# Minibinder replacements against a C_GCAxxG_C_C family protein

The target is a bacterial C_GCAxxG_C_C family protein.

Target sequence: MTRSEEAGAYFLSGFSCSQAVLYVFAEEFGLSKETALKLAESFGGGMGGMGKTCGAVTAAFMVIGLKHGRVDAGDASKKEETRRVVKMFCEEFTKIYGSINCSELLECDMDTASGKKQAKDNGLFVMLCPKYVNTAVSLLEKIIYLGIEGTDLKS

Starting binder sequence: MSEELKERFGELLRNFKREEAEELAEEFLEEYKGREGEEKLAYLFRFMINSADAIKKGKYSKAKARQRKELMEEAYELAVEILR

Predicted starting complex, target first:
């Protein structure tokens, strides 16, 4: 089972998209699985259910930060690298899906009870969100571990 | 039942009419009522119907319509698995 497939399985088992993505990278970066789940909780449903940035995308930001983030306020090099990688991730995700925003991706207003019900009832959580989770994990692996940048599939 | 779904749903996709597709989905859901997977089956039918309707209405670019059709095929196969 690939890391992407594992994350998809966690999402379909009931975890949020943000939890599924962070979870499958957590231990590699010294983050306990319990802490990863709690940390990612607030980003589900497009940041606390508000339909903003997709949880798979915000969890990807967390993974990028774990890999490249500075721990010294003066480390301008790591600051700029982290932001460059985040922008590259967003560009690639947007090329595939047209947006990083949860409500735009699901084509309903996730900041309302009716929009959430529409997304659930119309199978969007079952059919769309797993793909966002899978893609976020796949892009992360390419960007972080394989060194593929600015890219298509030619690596 | 899954062979009947393949034949009838395939025909509806080629000549998609929302009302007929909704009636077909309701028929299968009524026959499947009370069994494990019923709620998921309902979600899958709604996803396929809404996706087909959006494509017919020209809502998506060519590239996005292609992506959505692939997802519809996946939804279809999941539904067939449930009905088996």
């Amino acid at each position: 089972m690939t890391r992407s497939e594992e994350a998809g399985a966690y999402f379909l088992s009931g975890f949020s998209c943000s939890q599924a993505v962070l979870y499958v990278f957590a231990e590699e970066f010294g983050l306990s699985k319990e802490t990863a789940l709690k940390l990612a909780e607030s980003f589900g449903g497009g940041m606390g259910g508000m339909g903003k940035t997709c949880g798979a995308v915000t969890a990807a930001f967390m993974v990028i930060g774990l890999k490249h983030g500075r721990v010294d306020a003066g480390d301008a090099s790591k600051k700029e690298e982290t932001r460059r990688v985040v922008k590259m991730f967003c560009e690639e995700f947007t090329k595939i899906y047209g947006s990083i925003n949860c409500s735009e991706l699901l084509e309903c207003d996730m900041d309302t009870a009716s929009g959430k019900k529409q997304a659930k009832d119309n199978g969007l959580f079952v059919m769309l969100c797993p793909k966002y989770v899978n893609t976020a994990v796949s892009l992360l692996e390419k960007i972080i571990y394989l060194g593929i940048e600015g890219t298509d599939l030619k690596s | 039942m899954s062979e009947e779904l393949k034949e009838r749903f395939g025909e509806l996709l080629r000549n998609f009419k929302r009302e007929e597709a909704e009636e077909l989905a309701e028929e299968f859901l009524e026959e499947y009522k009370g069994r494990e997977g019923e709620e998921k089956l309902a979600y899958l039918f709604r996803f396929m119907i809404n996706s087909a309707d959006a494509i017919k209405k020209g809502k998506y670019s060519k590239a996005k319509a292609r992506q959505r059709k692939e997802l519809m095929e996946e939804a279809y196969e999941l539904a067939v698995e449930i009905l088996r």

All structures and binding effects described here are computed rather than measured.

## R46Y, K59A and R68E

As a result of R46Y, K59A and R68E, predicted affinity falls far below that of the starting binder, which remains the reference (the best design so far). In the reference, binder Arg46 in helix 3 lies against target Asp121, while loop residue Lys59 and helix 4 residue Arg68 form salt bridges to target Glu107. The variant cannot be placed reliably, but trading positive charge for negative near Glu107 is a plausible cause.

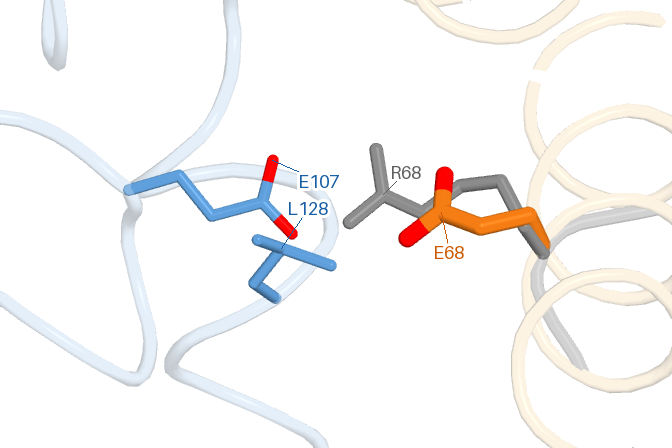
R68E overlaid on the reference pose, with the old side chain gray, the new one orange and target Glu107 and Leu128 blue. Throughout, dashed lines are the polar contacts of just the one model drawn; some don't hold up in repeat predictions, and the text doesn't count them.

## Y43S, Y60H and A75P

Modeling suggests that Y43S, Y60H and A75P together greatly loosen binding. In the reference, binder Tyr43 rests on target Lys120 and Asp121, Tyr60 hydrogen-bonds to target Glu107, and Ala75 meets target Met127. No dependable pose emerges for this design. Lost aromatic surface and a proline within helix 4 could both contribute.

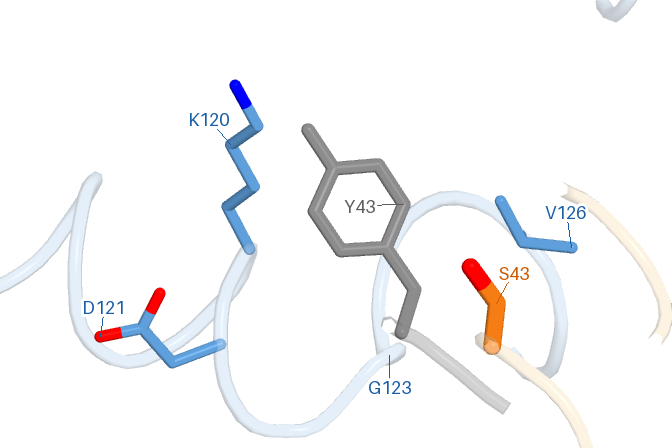
Y43S beside target Lys120, Asp121, Gly123 and Val126.

## Y32H

As a variant of the reference, Y32H is predicted to be about equally effective. Neither tyrosine nor histidine at this helix 2 position keeps contact with the target, and the reference stands.

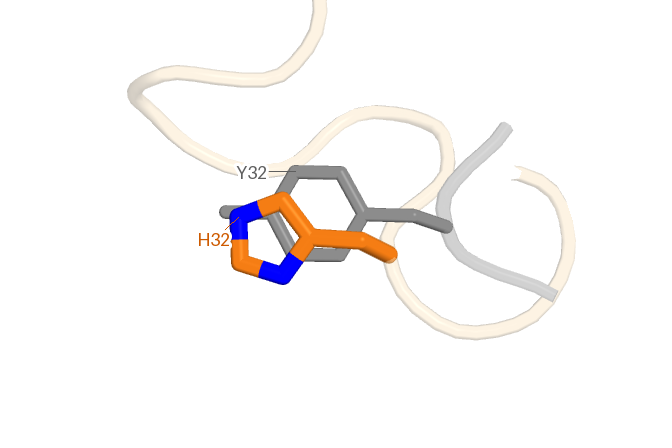
Y32H, with no target residue near enough to show.

## R84Q

The R84Q variant is expected to bind about as well as the reference. The binder's last residue makes no lasting target contact with or without its charge, and Arg84 stays.

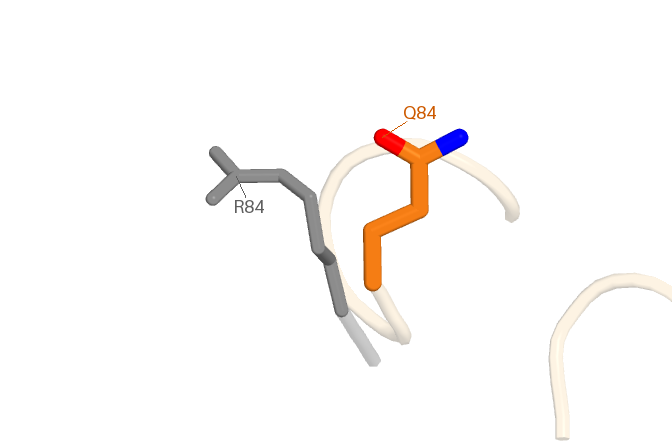
R84Q, with no target residue nearby.

## Y43F, K59E and E74R

With Y43F, K59E and E74R, computed affinity decreases sharply, and the design is dropped. Binder Tyr43 loses its hydroxyl, and the other replacements reverse charges that pair with target Glu107 (binder Lys59) and target Lys131 (binder Glu74, in helix 4). Repulsion is a reasonable inference, although the variant's pose is uncertain and no replacement is isolated.

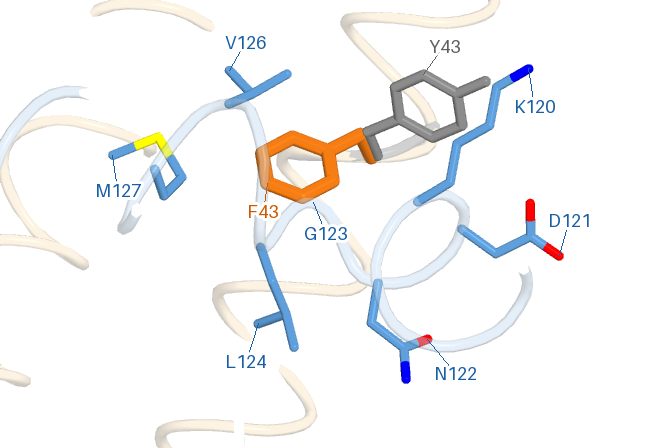
Y43F overlaid on the reference pose, near target Lys120 through Leu124, Val126 and Met127.

## E39S, F47W and Y60F

Modeling indicates that E39S, F47W and Y60F leave binding much looser than in the reference, so none is kept. In helix 3 of the reference, Glu39 grazes target Lys120, and Phe47 nestles among target Gly123, Leu124, Met127 and Leu128. The new contacts cannot be assigned with confidence. Tryptophan may be too bulky there, and binder Phe60 lacks the hydroxyl for bonding to target Glu107.

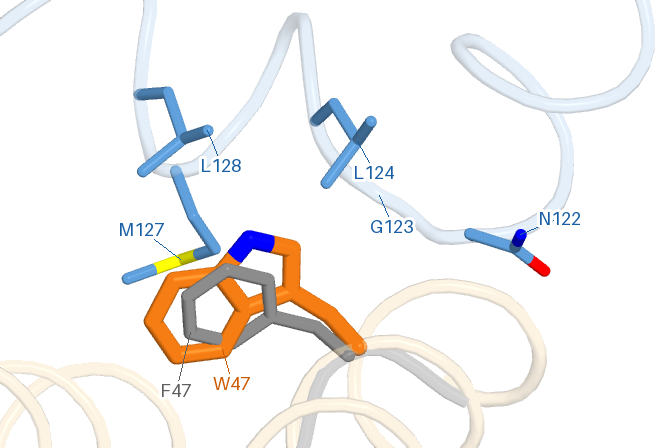
F47W overlaid on the reference pose, near target Asn122, Gly123, Leu124, Met127 and Leu128.

## Q67F

Q67F is predicted to be a stronger binder than the reference. Binder Gln67, in helix 4, hydrogen-bonds to the backbone of target Ile96, whereas Phe67 lies against target Tyr97, Leu128, Lys131 and Tyr132. Covering this largely nonpolar patch probably outweighs the lost bond.

Elsewhere, binder Tyr43 shifts from target Lys120 and Asp121 to Gly123 and Val126, and binder Leu71 takes over from Leu44 in packing against target Met127. This design becomes the reference.

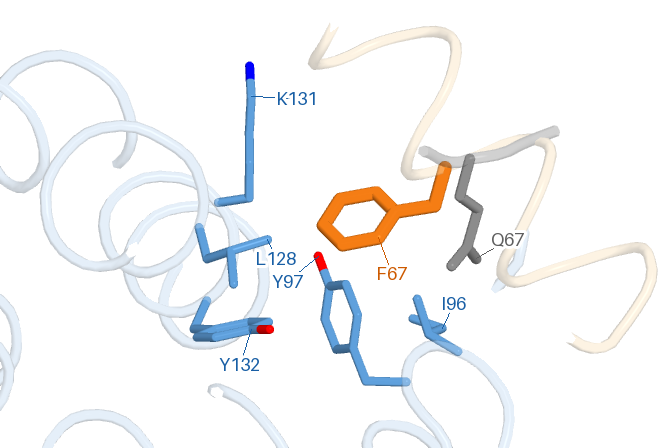
Q67F among target Ile96, Tyr97, Leu128, Lys131 and Tyr132.

## E27K

The E27K variant binds about as well in the prediction and is not adopted. The charge reversal falls in helix 2, where neither side chain steadily engages the target.

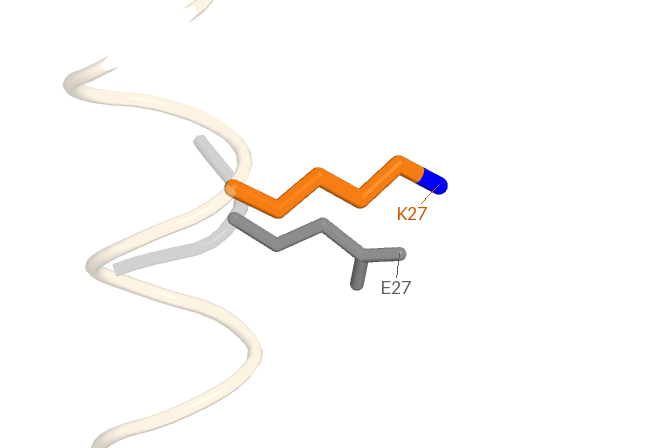
E27K, with no target residue in range.

## Y43W, L44A and L71F

As a result of Y43W, L44A and L71F, predicted affinity drops steeply, and the reference is unchanged. There, binder Tyr43 covers target Gly123 and Val126, Leu44 just brushes target Met127, and Leu71 in helix 4 contacts target Met127 and Lys131. Larger rings might crowd the interface, but without a trustworthy pose the cause stays open.

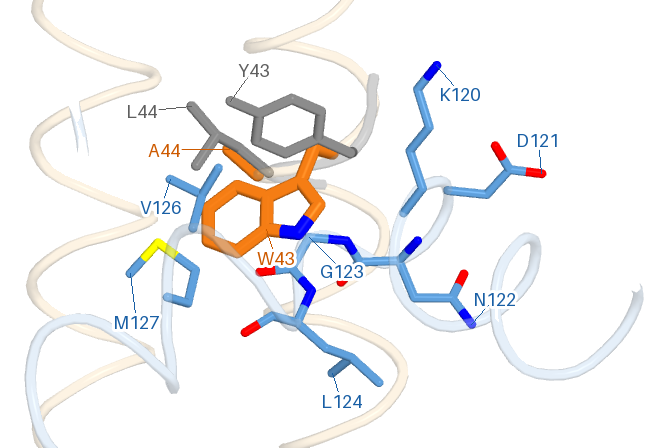
Y43W and L44A overlaid on the reference pose, near target Lys120 through Leu124, Val126 and Met127.

## Y43Q

The modeled complex suggests that Y43Q tightens binding. In place of the ring's contacts with target Gly123 and Val126, binder Gln43 hydrogen-bonds to the backbone of target Lys120 and rests against Asp121. A flexible amide seems to suit this polar edge.

Its helix 3 neighbors may contribute too: Glu39 gains a salt bridge to target Lys120, Leu44 returns to target Met127, and Phe47 meets target Gly123. The reference now carries Q67F and Y43Q.

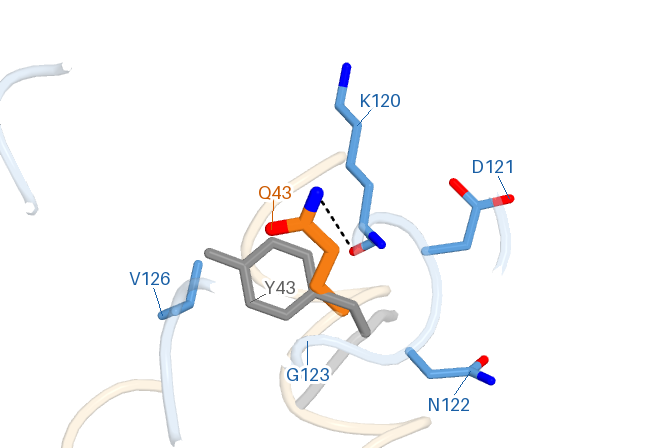
Y43Q beside target Lys120, Asp121, Asn122, Gly123 and Val126.

## A54K

As a variant of the reference, A54K is computed to be similarly effective and is set aside. Binder Ala54, in helix 3, has no stable target contact. Lys54 forms a salt bridge to target Glu107, but binder Lys59 loses its own, so the exchange may cancel out.

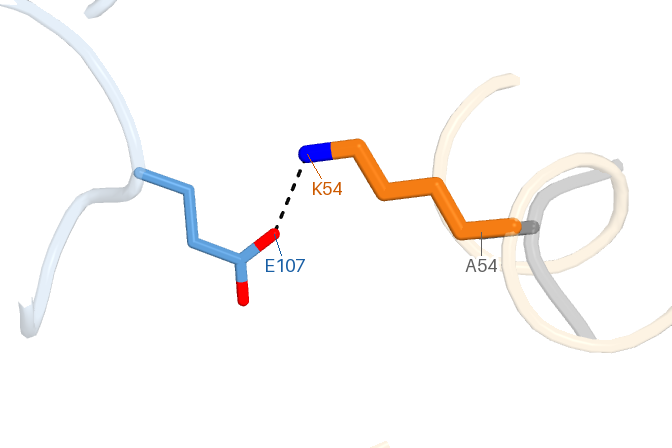
A54K beside target Glu107.

## L78K

The L78K variant is predicted to bind about as well, so the reference stands. Binder Leu78, in helix 4, scarcely reaches target Met127, while Lys78 lies against it. The bridge from binder Lys59 to target Glu107 disappears, possibly offsetting that gain.

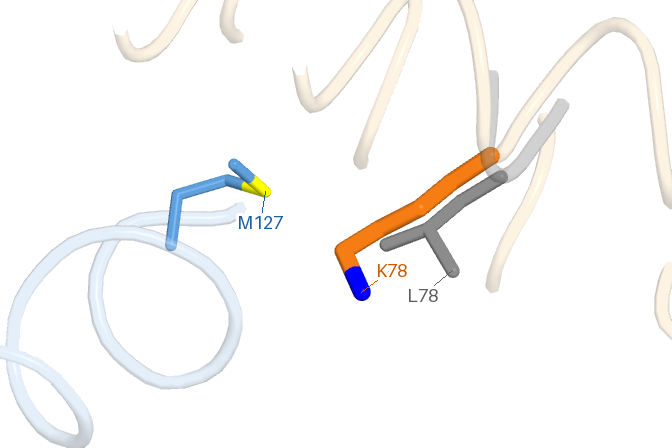
L78K beside target Met127.

## L12A

With L12A, predicted affinity holds. This helix 1 position has no persistent target contact before or after the side chain is shortened, and Leu12 is retained.

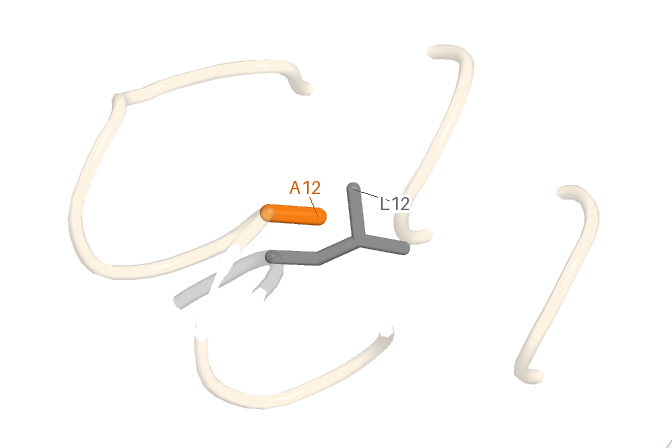
L12A, with no target residue close by.

## Y60N

The modeled complex suggests that Y60N loosens binding, so Tyr60 stays. From its loop in the binder, tyrosine both hydrogen-bonds to target Glu107 and leans against it. Asparagine hardly touches that residue, probably because it is too short. Binder Lys59 also loses its bridge to Glu107, and binder Arg68 leaves target Leu128.

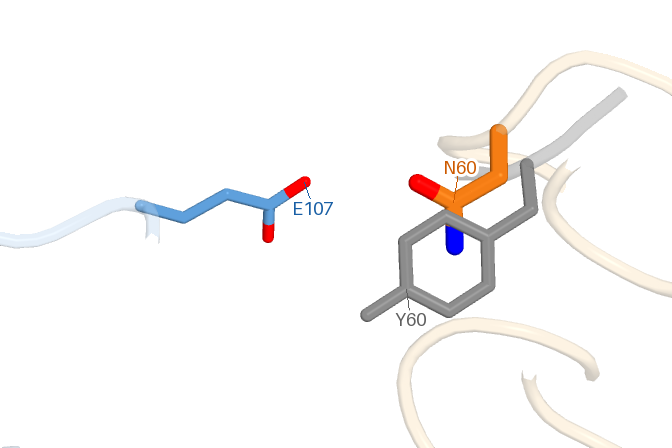
Y60N beside target Glu107.

## A75F

A75F is expected to be a weaker binder than the reference and is discarded. Both side chains contact target Met127 from helix 4, but the contacts of helix 3 change. Binder Glu39 and Gln43 lose their bonds to target Lys120. Gln43 instead bonds to the backbone of target Asp121, and both it and binder Arg46 engage target Asn122. The added bulk may nudge the binder into a less favorable position.

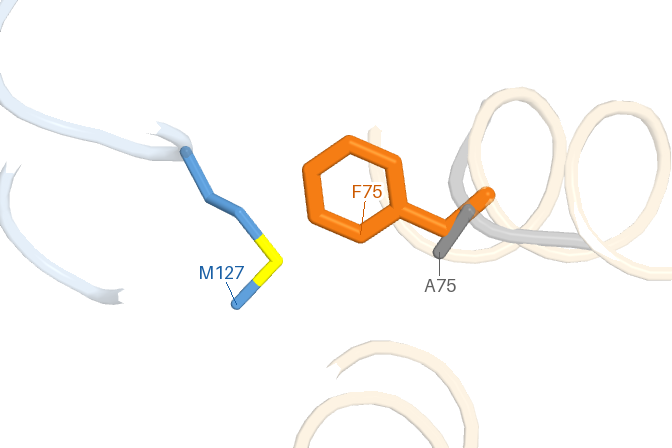
A75F beside target Met127, with the previous binder overlaid on the new pose.

## K40L, A54K and Y76M

The variant with K40L, A54K and Y76M is predicted to bind better and becomes the reference. In helix 3, binder Lys40 only skims target Val126, whereas Leu40 settles against it. Binder Lys54 again replaces Lys59 as a partner of target Glu107. Position 76, in helix 4, has no steady target contact either way.

The new nonpolar contact is an appealing explanation, since A54K alone changes little, but neither K40L nor Y76M is tested separately, so the gain belongs to the set.

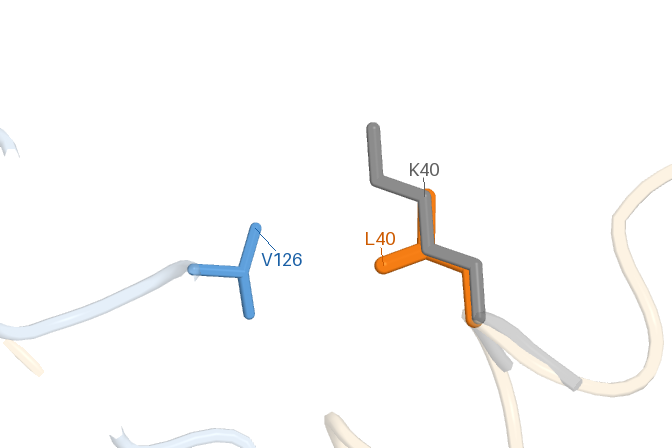
K40L beside target Val126.

## F47E, L71W and E74W

As a result of F47E, L71W and E74W, computed affinity decreases greatly, and the reference stands. Binder Glu47 still touches target Leu124 and Met127, but brings a charge to a nonpolar surface. Binder Trp71 keeps leucine's partners and adds a hydrogen bond to the Met127 backbone, while Trp74 trades the salt bridge with target Lys131 for packing against it and Met127.

Binder Leu40 also loses target Val126, and Gln43 moves from target Lys120 toward Asn122 and Gly123. Charge burial, the lost bridge and crowding could each be responsible.

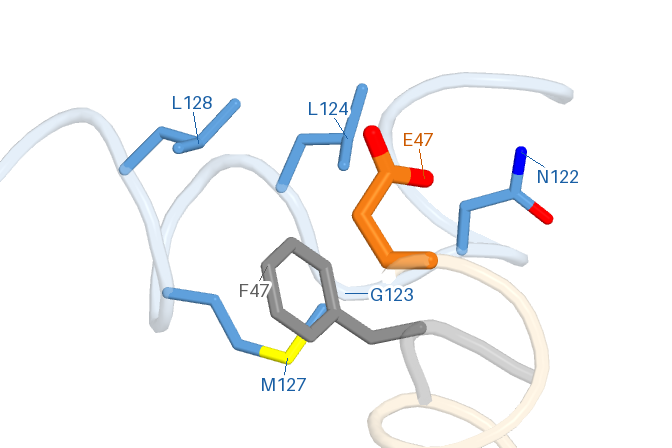
F47E among target Asn122, Gly123, Leu124, Met127 and Leu128.

## F67L

The modeled complex suggests that F67L leaves binding essentially unchanged, and it is not adopted. Binder Leu67 keeps the contact with target Tyr97 but gives up Leu128 and Lys131, and binder Leu71 loses target Met127. The contacts do not explain why this costs so little, though covering Tyr97 may be enough.

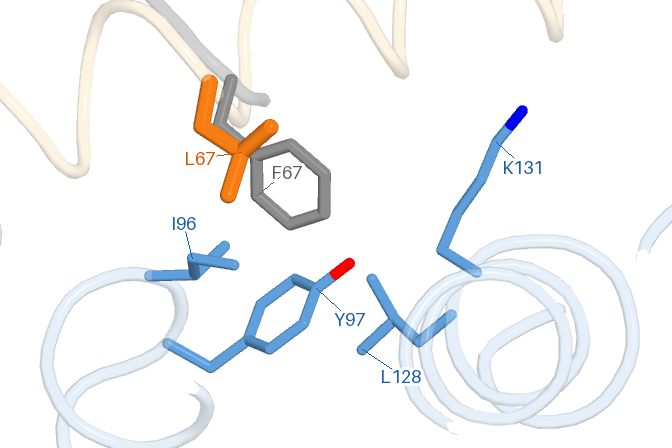
F67L among target Ile96, Tyr97, Leu128 and Lys131.

## F67W

F67W is predicted to be about as effective as the reference, so Phe67 stays. Like phenylalanine, tryptophan covers target Tyr97, Leu128 and Lys131, although binder Arg68 loses target Leu128 and binder Leu71 loses target Met127. The site appears to accept nonpolar side chains of varied size.

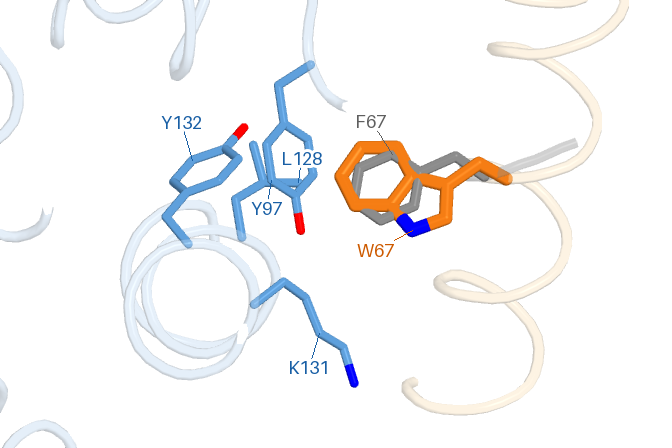
F67W among target Tyr97, Leu128, Lys131 and Tyr132.

## K40L, Y43Q, A54K, Q67F and Y76M combined

The best design overall carries these five replacements. It is predicted to bind far better than the starting binder, and its interface is modeled with confidence.

Final sequence: MSEELKERFGELLRNFKREEAEELAEEFLEEYKGREGEELLAQLFRFMINSADKIKKGKYSKAKARFRKELMEEAMELAVEILR

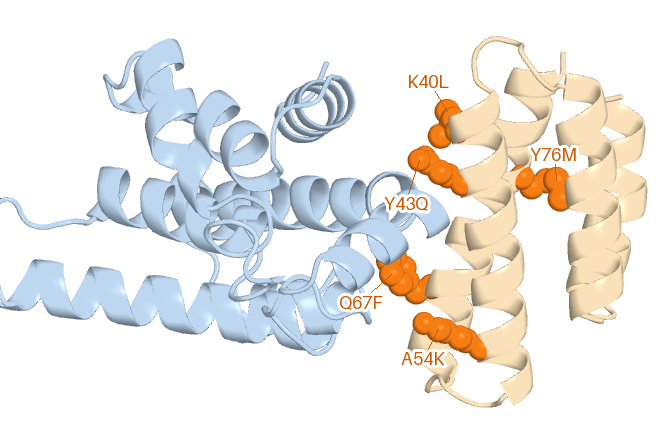
The final complex, with the target pale blue, the binder pale orange and side chains that differ from the start as orange spheres.

## What this target wants from a binder

The predictions favor a nonpolar center on binder helices 3 and 4. Leu44, Phe47, Leu71 and a small Ala75 surround target Met127, and binder Leu40 extends the patch to target Val126. Binder position 67 is best served by a hydrophobic side chain against target Tyr97, with phenylalanine, leucine and tryptophan faring alike.

Around that center, they favor matched polar groups. Target Glu107 takes positive partners (binder Lys64, Arg68 and either Lys54 or Lys59) along with binder Tyr60. Binder Glu39 and Glu74 pair with target Lys120 and Lys131, respectively, while binder Gln43, Arg46 and Asn50 hydrogen-bond along target Lys120 to Asn122.

The predictions argue directly against shortening binder Tyr60 to asparagine or enlarging Ala75 to phenylalanine. Less certainly, because the evidence comes from combined replacements, they discourage reversing salt-bridge charges, placing a charge at binder position 47, crowding the center with larger rings and putting proline in helix 4.